Recognizing a mixed surface on a small auxin up regulated protein

A protein surface that mixes oily and charged groups asks two things of an antibody. Nonpolar side chains must be covered by partners of suitable shape, and any polar group that gives up its water needs a hydrogen bond or an opposite charge in return. The target here, a small auxin up regulated protein from Fabaceae, offers such a surface, with aliphatic and acidic residues on helices beside an arginine-bearing loop.

Target sequence: MEEGGSRRGYVPVLVGTRKEDVEKIWVTIKAIQHLTIVELLEQSAKEYGYQNGVLKITCDADKFKTILHNISRK

Starting antibody Fv: VH: EVQLVESGGGLVQPGGSLRLSCAASGFNIRTEAVTWVRQAPGKGLEWIGYIYLSDIVIYYASWAKSRSTISRDTSKNTVYLQMGSLRAEDMAVYYCARQLMDGDAYMDAWGQGTTVTVSS VL: AIRMTQSPSSFSASTGDRVTITCQASESIGKDLSWYQQKPGKAPKLLIYYADKLQSGVPSRFSGSGSGTDFTLTISSLQPEDFATYYCAQHGGILYSPAVFGGGTKVEIK

Backbone model:
């Protein structure tokens, strides 16, 4: 159940190639710990620095949604 | 088989620091959480902090935040705890544990602990 | 921060007794509660997760129940190897959540 910008069992991830144009995408806890997603988190941290308390992936949002879809089918 | 082995305990002086290692096998610390918990002699379990999603998520107990650093070396599958400004109350057995994060959180595998003694 | 209160802090029991240990959270935590057993000089061992799910390898005489703020660990027939200290712990399933242990319950031989 979603309430006040939080969602049980999900974490928000800011996704986008431009700092001003990010989309918030809700990712399950199971998916966020998948190695493919962890690698994207690591790459974004190396490129733009770590932002404490904020999960960010520097990736096209539609491409990221495709990655999430492929992970969930497996 | 999942296994965690703590090391680096020993005798330290008040005001000194500790650096503990948690060598993990049977799982990848890059994707699974590792937590640190301590237990003073005759006392209960006290959570210190954890590291998760590589080192993207590191979270500390409020009492530990100002003087603790949790870090990792992925190539050695090892997590570290550094703590400074040590006091008598920091004398404890220090444990690391795998913390599962699968809709729920719990510590399903624990190391045997490493003992830190703070001299008087 | 959420506080976890265990009771009793200790008690004596005999082999064969039905043992009940309680844990109370200062606010609702759903079923995000786990139980651990610790013997002297040993690391804690997971018994129960998600309030009532038995960890693999744990004897069926152990059971957990509860939801919200009140939780119970039950040992249906105490065995010699069950004399130990038991801890409950809350850790939300979300990122940036602290783990909180109860104070422990020591089960001693009568």
């Amino acid at each position: 159940m979603e309430e006040g910008g939080s969602r049980r069992g999900y974490v928000p991830v800011l996704v986008g190639t431009r700092k001003e144009d990010v989309e918030k995408i809700w990712v399950t806890i199971k998916a966020i710990q998948h190695l493919t997603i962890v690698e994207l988190l690591e790459q974004s941290a190396k490129e733009y620095g770590y932002q404490n308390g904020v999960l960010k992936i520097t990736c096209d949002a539609d491409k990221f949604k495709t990655i999430l879809h492929n992970i969930s089918r497996k | 088989e999942v296994q965690l082995v703590e090391s680096g305990g020993g005798l330290v002086q008040p005001g000194g620091s500790l650096r503990l290692s948690c060598a993990a096998s049977g799982f990848n610390i890059r994707t699974e959480a590792v937590t640190w918990v301590r237990q003073a002699p005759g006392k209960g379990l006290e959570w210190i902090g954890y590291i998760y999603l590589s080192d993207i998520v590191i979270y500390y107990a409020s009492w530990a935040k100002s003087r603790s650093t949790i870090s990792r070396d992925t190539s050695k599958n090892t997590v570290y705890l550094q703590m400074g400004s040590l006091r008598a109350e920091d004398m404890a057995v220090y444990y690391c544990a795998r913390q599962l994060m699968d809709g729920d959180a719990y510590m399903d595998a624990w190391g045997q602990g490493t003992t830190v003694t703070v001299s008087s | 921060a959420i506080r976890m209160t265990q009771s009793p802090s200790s008690f004596s029991a005999s082999t064969g007794d039905r043992v009940t240990i309680t844990c109370q959270a200062s606010e609702s935590i759903g079923k995000d509660l786990s139980w651990y057993q610790q013997k002297p000089g040993k690391a804690p061992k997971l018994l129960i997760y998600y309030a009532d799910k038995l960890q693999s390898g744990v004897p069926s005489r152990f059971s957990g129940s509860g939801s919200g703020t009140d939780f119970t660990l039950t040992i249906s027939s105490l065995q010699p190897e069950d004399f130990a200290t038991y801890y409950c712990a809350q850790h939300g399933g979300i990122l940036y959540s602290p783990a909180v242990f109860g104070g422990g319950t020591k089960v001693e031989i009568k």

All structures and outcomes here are computed, and no claim about binding has been tested by experiment. Numbering runs sequentially along each chain, rather than by an antibody convention. H: and L: mark the binder's heavy and light chains, and residues without a prefix belong to the target. Each mutant is built on, and compared with, the best design so far, called the template.

The first mutant has two swaps in CDR-H2, H: Y to F at position 52 and H: S to G at position 54. Bearing these, the binder is predicted to bind with about unchanged strength. Both remove a hydroxyl. H:F52 still lies against Q33 but loses the tyrosine's hydrogen bond to it, and H:G54 gives up the serine's bond to E42. The framework residue H:R72 also loses its salt bridge to E42, while H:I56 gains contact with that glutamate. These polar links appear dispensable, perhaps because water replaces them at little cost. The template stays.

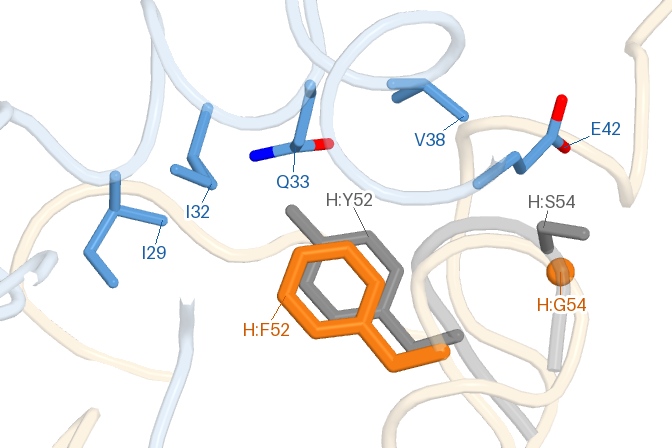
H: Y to F at position 52 and H: S to G at position 54 near target I29, I32, Q33, V38 and E42, with old side chains gray, new ones orange and target residues blue. These views use one predicted model apiece and draw its polar contacts as dashes; a bond that most other predictions lack is treated as absent in the text.

In CDR-H1, the next swap is H: T to F at position 31. This mutant is predicted to engage the target less tightly than the template does. The phenylalanine touches L35 and V38, as the threonine did, but the salt bridges from H:R30 to E39 and from H:R72 to E42 disappear. The ring probably finds no new surface and nudges its neighbors away from the acidic helix. The threonine is retained.

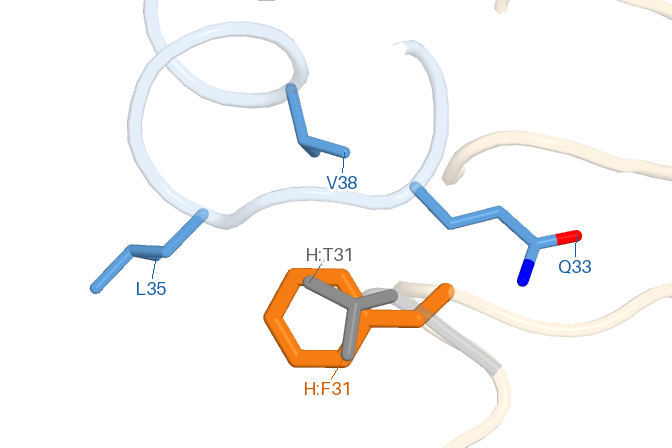
H: T to F at position 31, with target Q33, L35 and V38.

A swap in CDR-L3 follows, L: I to R at position 94. Of the template and this mutant, the better predicted binder is the mutant. The isoleucine only grazes I29, whereas the arginine brushes the stretch from E3 to S6, and L:Y96 gains a hydrogen bond to the backbone of G53. A flexible, charged side chain may suit this polar stretch, though such light contacts explain little. The mutant becomes the template.

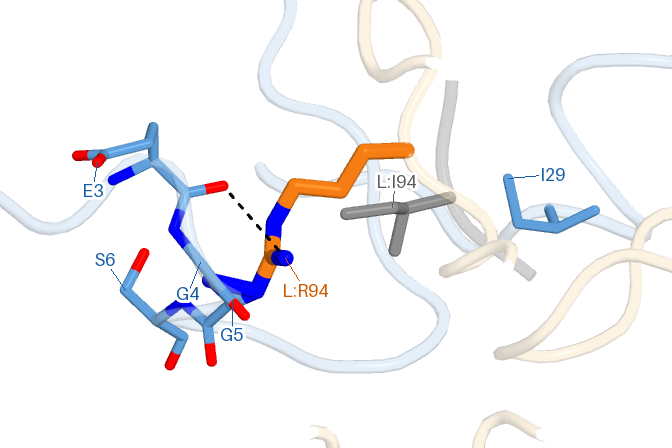
L: I to R at position 94, with target E3, G4, G5, S6 and I29.

The next mutant combines H: I to F at position 56, H: M to T at position 101, L: R to L at position 94 and L: Y to L at position 96. This form is predicted to grip far less tightly, and it cannot be placed reliably on the target. In the template, H:I56 nestles against L41, E42 and Y50, L:Y96 covers and hydrogen-bonds to G53, and the other two residues make glancing contacts. Crowding at H:56 or loss of the tyrosine could each do harm, but the effects cannot be separated. None of these swaps is kept.

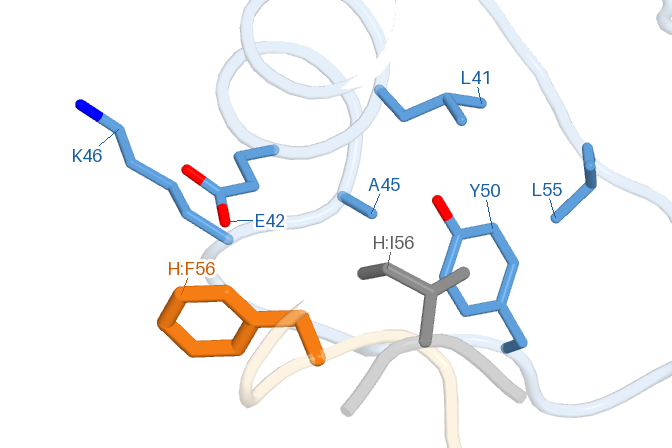
H: I to F at position 56, with target L41, E42, A45, K46, Y50 and L55.

Two CDR-L3 swaps come next, L: G to L at position 93 and L: A to I at position 99. With these, the binder is expected to bind more strongly. Where the glycine scarcely reaches I29, the leucine rests against R8, G9 and I29, and its backbone hydrogen-bonds to that of G9. The backbone of H:G103 also gains a bond to R8. Covering nonpolar surface beside a main-chain bond is a plausible source of the gain, although L:I99, which has no steady target contact, may help indirectly. Both swaps enter the template.

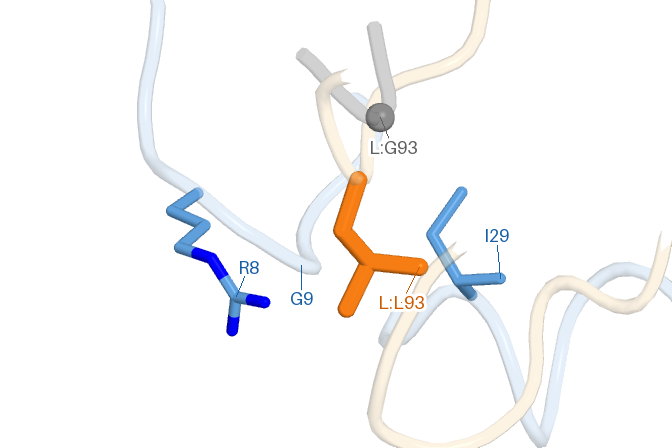
L: G to L at position 93, with target R8, G9 and I29.

Another mutant carries H: Y to R at position 59, H: D to N at position 104, L: Y to W at position 50 and L: L to S at position 95. It is predicted to engage the target far less tightly than the template, with no dependable binding geometry. In the template, H:Y59 has no steady target contact, H:D104 skims R8, L:Y50 leans on R8, and L:L95 meets the strand residues V11 and L55. Serine is too small and polar to cover that hydrophobic pair, which makes it one suspect among the four. The template stands.

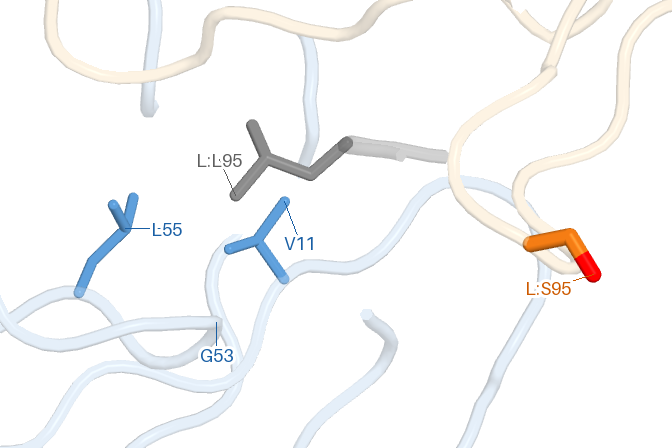
L: L to S at position 95, overlaid on the template's pose, with target V11, G53 and L55.

The following mutant pairs L: L to N at position 95 with L: Y to S at position 96. Between it and the template, the better computed binder is the template by a wide margin, and the mutant's position on the target is uncertain. Polar side chains replace both the leucine on V11 and L55 and the ring on G53. This tip of CDR-L3 seems to need nonpolar bulk, though the two losses cannot be weighed separately. Both swaps are dropped.

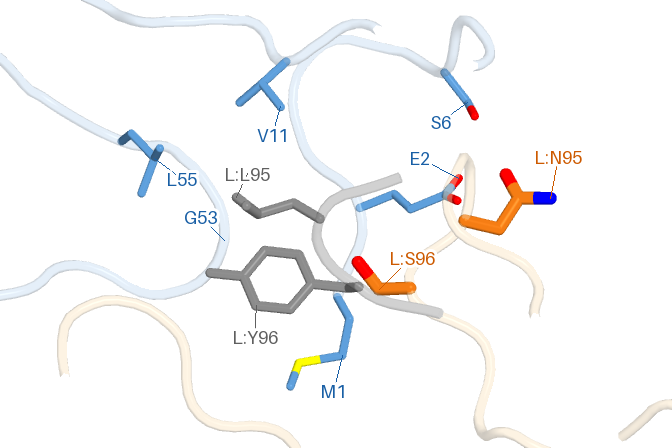
L: L to N at position 95 and L: Y to S at position 96, overlaid on the template's pose, with target residues including V11, G53 and L55.

The swap L: Y to K at position 96 is then made alone. The lysine form is predicted to grip less tightly. It makes only fleeting contact with E3 and G53, where the tyrosine sat firmly on G53. Glycine leaves its backbone exposed, and a flat ring probably covers it better than a flexible chain does. The tyrosine remains.

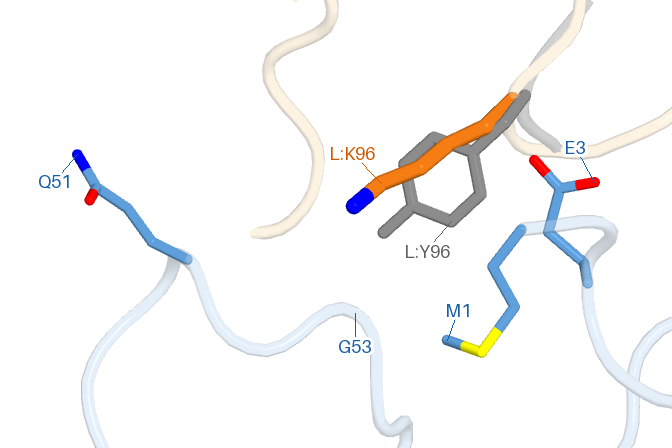
L: Y to K at position 96, with target M1, E3, Q51 and G53.

Next, H: G to D at position 103 is joined by L: H to N at position 91. Bearing this pair, the binder has about the same predicted strength. The aspartate, in CDR-H3, keeps the backbone bond to R8 and adds a salt bridge to K30, while neither residue at L:91 steadily touches the target. An exposed ion pair may repay little more than the cost of shedding water. The template is unchanged.

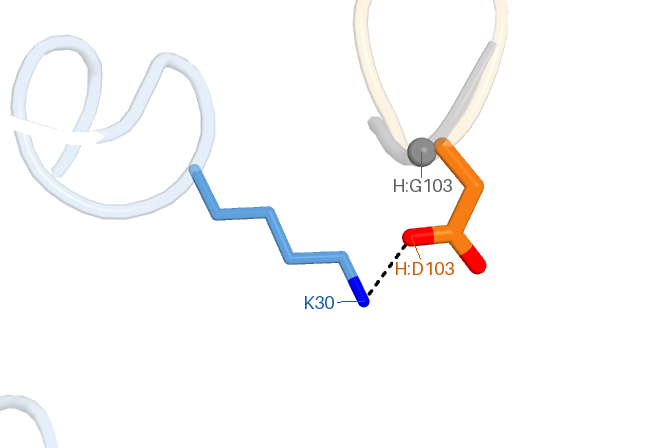
H: G to D at position 103, with target K30.

A heavy-chain mutant combines H: R to K at position 30, H: D to K at position 55, H: D to G at position 102 and H: D to Y at position 104. It is expected to engage the target less tightly than the template. H:K30 preserves the arginine's contact with L35 and its salt bridges to E39 and E42. H:K55 touches Y50 without the aspartate's hydrogen bond, while H:G102 and H:Y104 make only marginal contacts. H:T31 loses V38, and H:G103 loses its bond to R8. Removing three acids near a target bearing R8 and K30 may be unfavorable, but no single swap can be blamed, and none is kept.

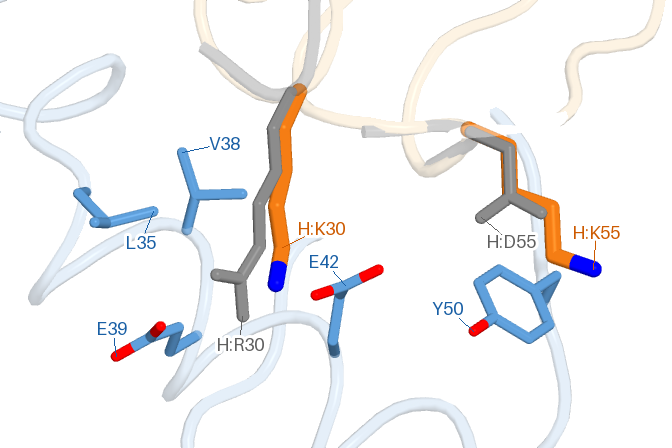
H: R to K at position 30 and H: D to K at position 55, with target L35, V38, E39, E42 and Y50.

Back in CDR-L3, the swap is L: G to P at position 92. Neither the template nor the mutant is clearly the better predicted binder. Proline, like glycine, has no steady target contact here, but L:L95 trades L55 for I29. The loop apparently tolerates a stiffer backbone, exchanging one aliphatic partner for another. The glycine stays.

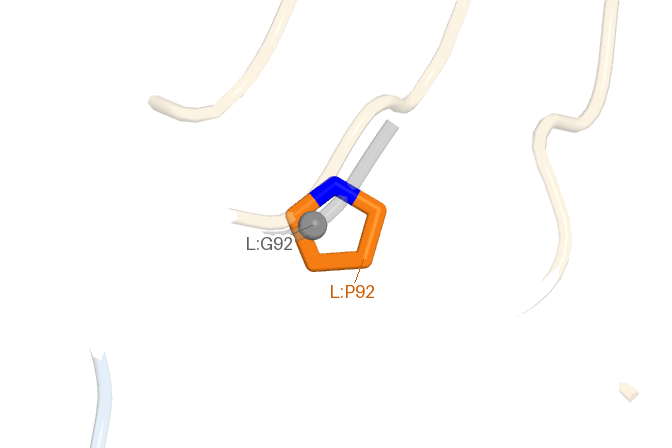
L: G to P at position 92, with no target residue close enough to be drawn.

The next set is H: Y to L at position 52, H: D to G at position 55, H: M to I at position 107 and L: R to T at position 94. This form grips about as tightly in the prediction. H:L52 lets go of Q33, and H:G55 loses the hydrogen bond to Y50. H:R72 leaves E42 and bonds to Y50 instead, perhaps compensating, and H:R30 slips off L35. L:T94 lightly touches S6 through R8 and I29, while H:107 remains without steady contact. The polar contacts again seem exchangeable, and the template holds.

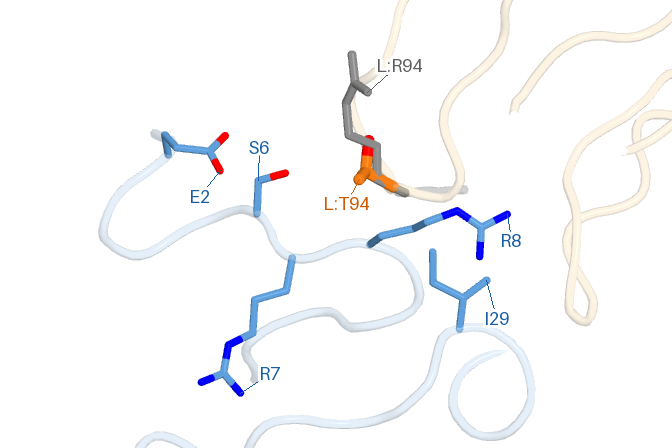
L: R to T at position 94, with target E2, S6, R7, R8 and I29.

Another pair is H: L to E at position 53 and H: D to F at position 102. With these, the binder is predicted to bind far less strongly, and no trustworthy complex emerges. In the template, H:L53 sits against I32 and Q33, while H:D102 has no steady partner. Pressing a carboxylate against an isoleucine would strip its water without compensation, a likely cause, though the phenylalanine may contribute. Neither is carried forward.

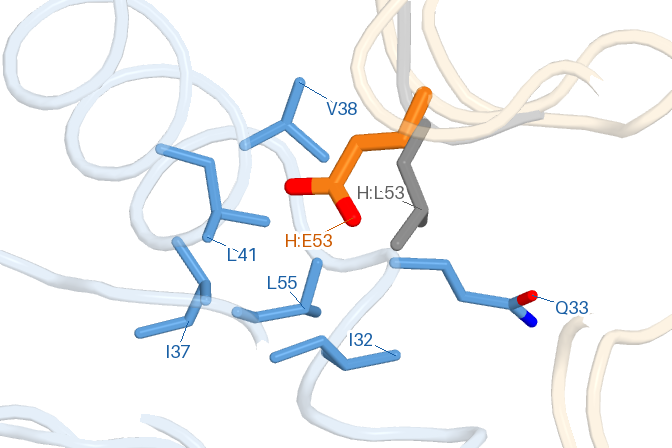
H: L to E at position 53, overlaid on the template's pose, with target I32, Q33, I37, V38, L41 and L55.

The swap H: G to D at position 103 now appears alone. This mutant is computed to engage the target about as tightly as the template does. The backbone bond to R8 persists, but the salt bridge to K30 is absent this time, suggesting that it is an unsteady contact. The template is retained.

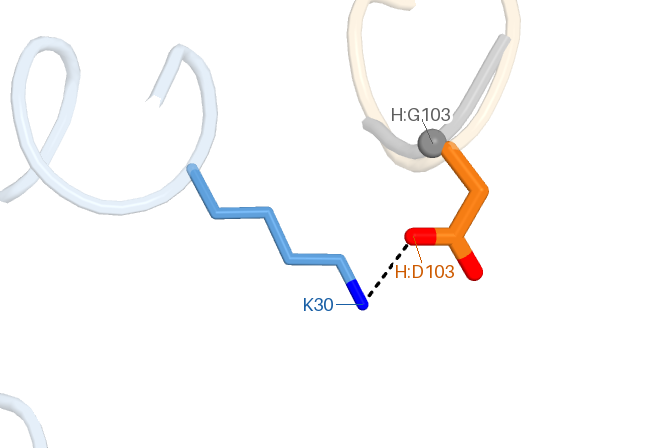
H: G to D at position 103 as a single swap, with target K30.

A further mutant combines H: Y to I at position 52, H: Q to F at position 99, H: G to D at position 103 and H: D to E at position 104. Of the template and this mutant, the better predicted binder is the mutant. H:I52 keeps contact with Q33 without the hydrogen bond, H:F99 has no steady target contact, and H:D103 and H:E104 meet R8 much as their predecessors did. The gains lie elsewhere: H:L53 reaches L41, H:D102 settles against K30, and L:R94 hydrogen-bonds to S6, although L:L95 loses L55. The loops may be seating differently, but no one swap can take the credit. All four are adopted.

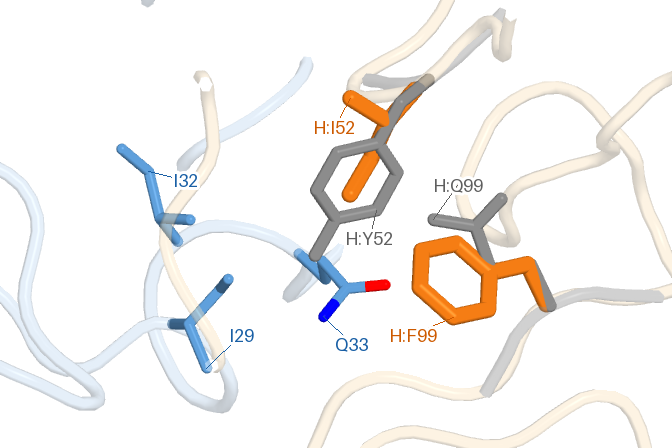
H: Y to I at position 52 and H: Q to F at position 99, with target I29, I32 and Q33.

This last template is the best design overall, with a confidently modelled interface and far stronger predicted binding than the start. It carries H:I52, H:F99, H:D103, H:E104, L:L93, L:R94 and L:I99.

Final sequence: VH: EVQLVESGGGLVQPGGSLRLSCAASGFNIRTEAVTWVRQAPGKGLEWIGYIILSDIVIYYASWAKSRSTISRDTSKNTVYLQMGSLRAEDMAVYYCARFLMDDEAYMDAWGQGTTVTVSS VL: AIRMTQSPSSFSASTGDRVTITCQASESIGKDLSWYQQKPGKAPKLLIYYADKLQSGVPSRFSGSGSGTDFTLTISSLQPEDFATYYCAQHGLRLYSPIVFGGGTKVEIK

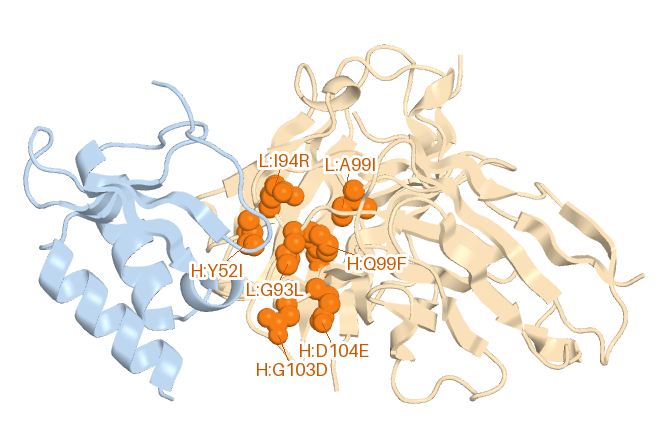
The final complex, with the target pale blue, the binder pale orange and side chains that differ from the start as orange spheres.

The predictions favor a binder that covers this target's nonpolar patches with well-fitted side chains. That means leucine at H:53 against I32 and L41, isoleucine at H:56 against L41 and Y50, and a small residue at H:31 beside L35 and V38. In CDR-L3 they favor leucine at L:93 against R8, G9 and I29, leucine at L:95 on V11, and tyrosine at L:96 over G53. Around these, the best model places a basic H:30 by E39 and E42, an acidic L:32 by R8, and arginine at L:94 by S6. Individual polar links from H:52, H:54, H:55 and H:72 appear negotiable, and an added acid at H:103 brings no clear gain by itself. The changes to avoid are a bulky ring at H:31, lysine at L:96 and, on the evidence of combined swaps, polar replacements at H:53 or L:95 and wholesale removal of the heavy chain's loop acids.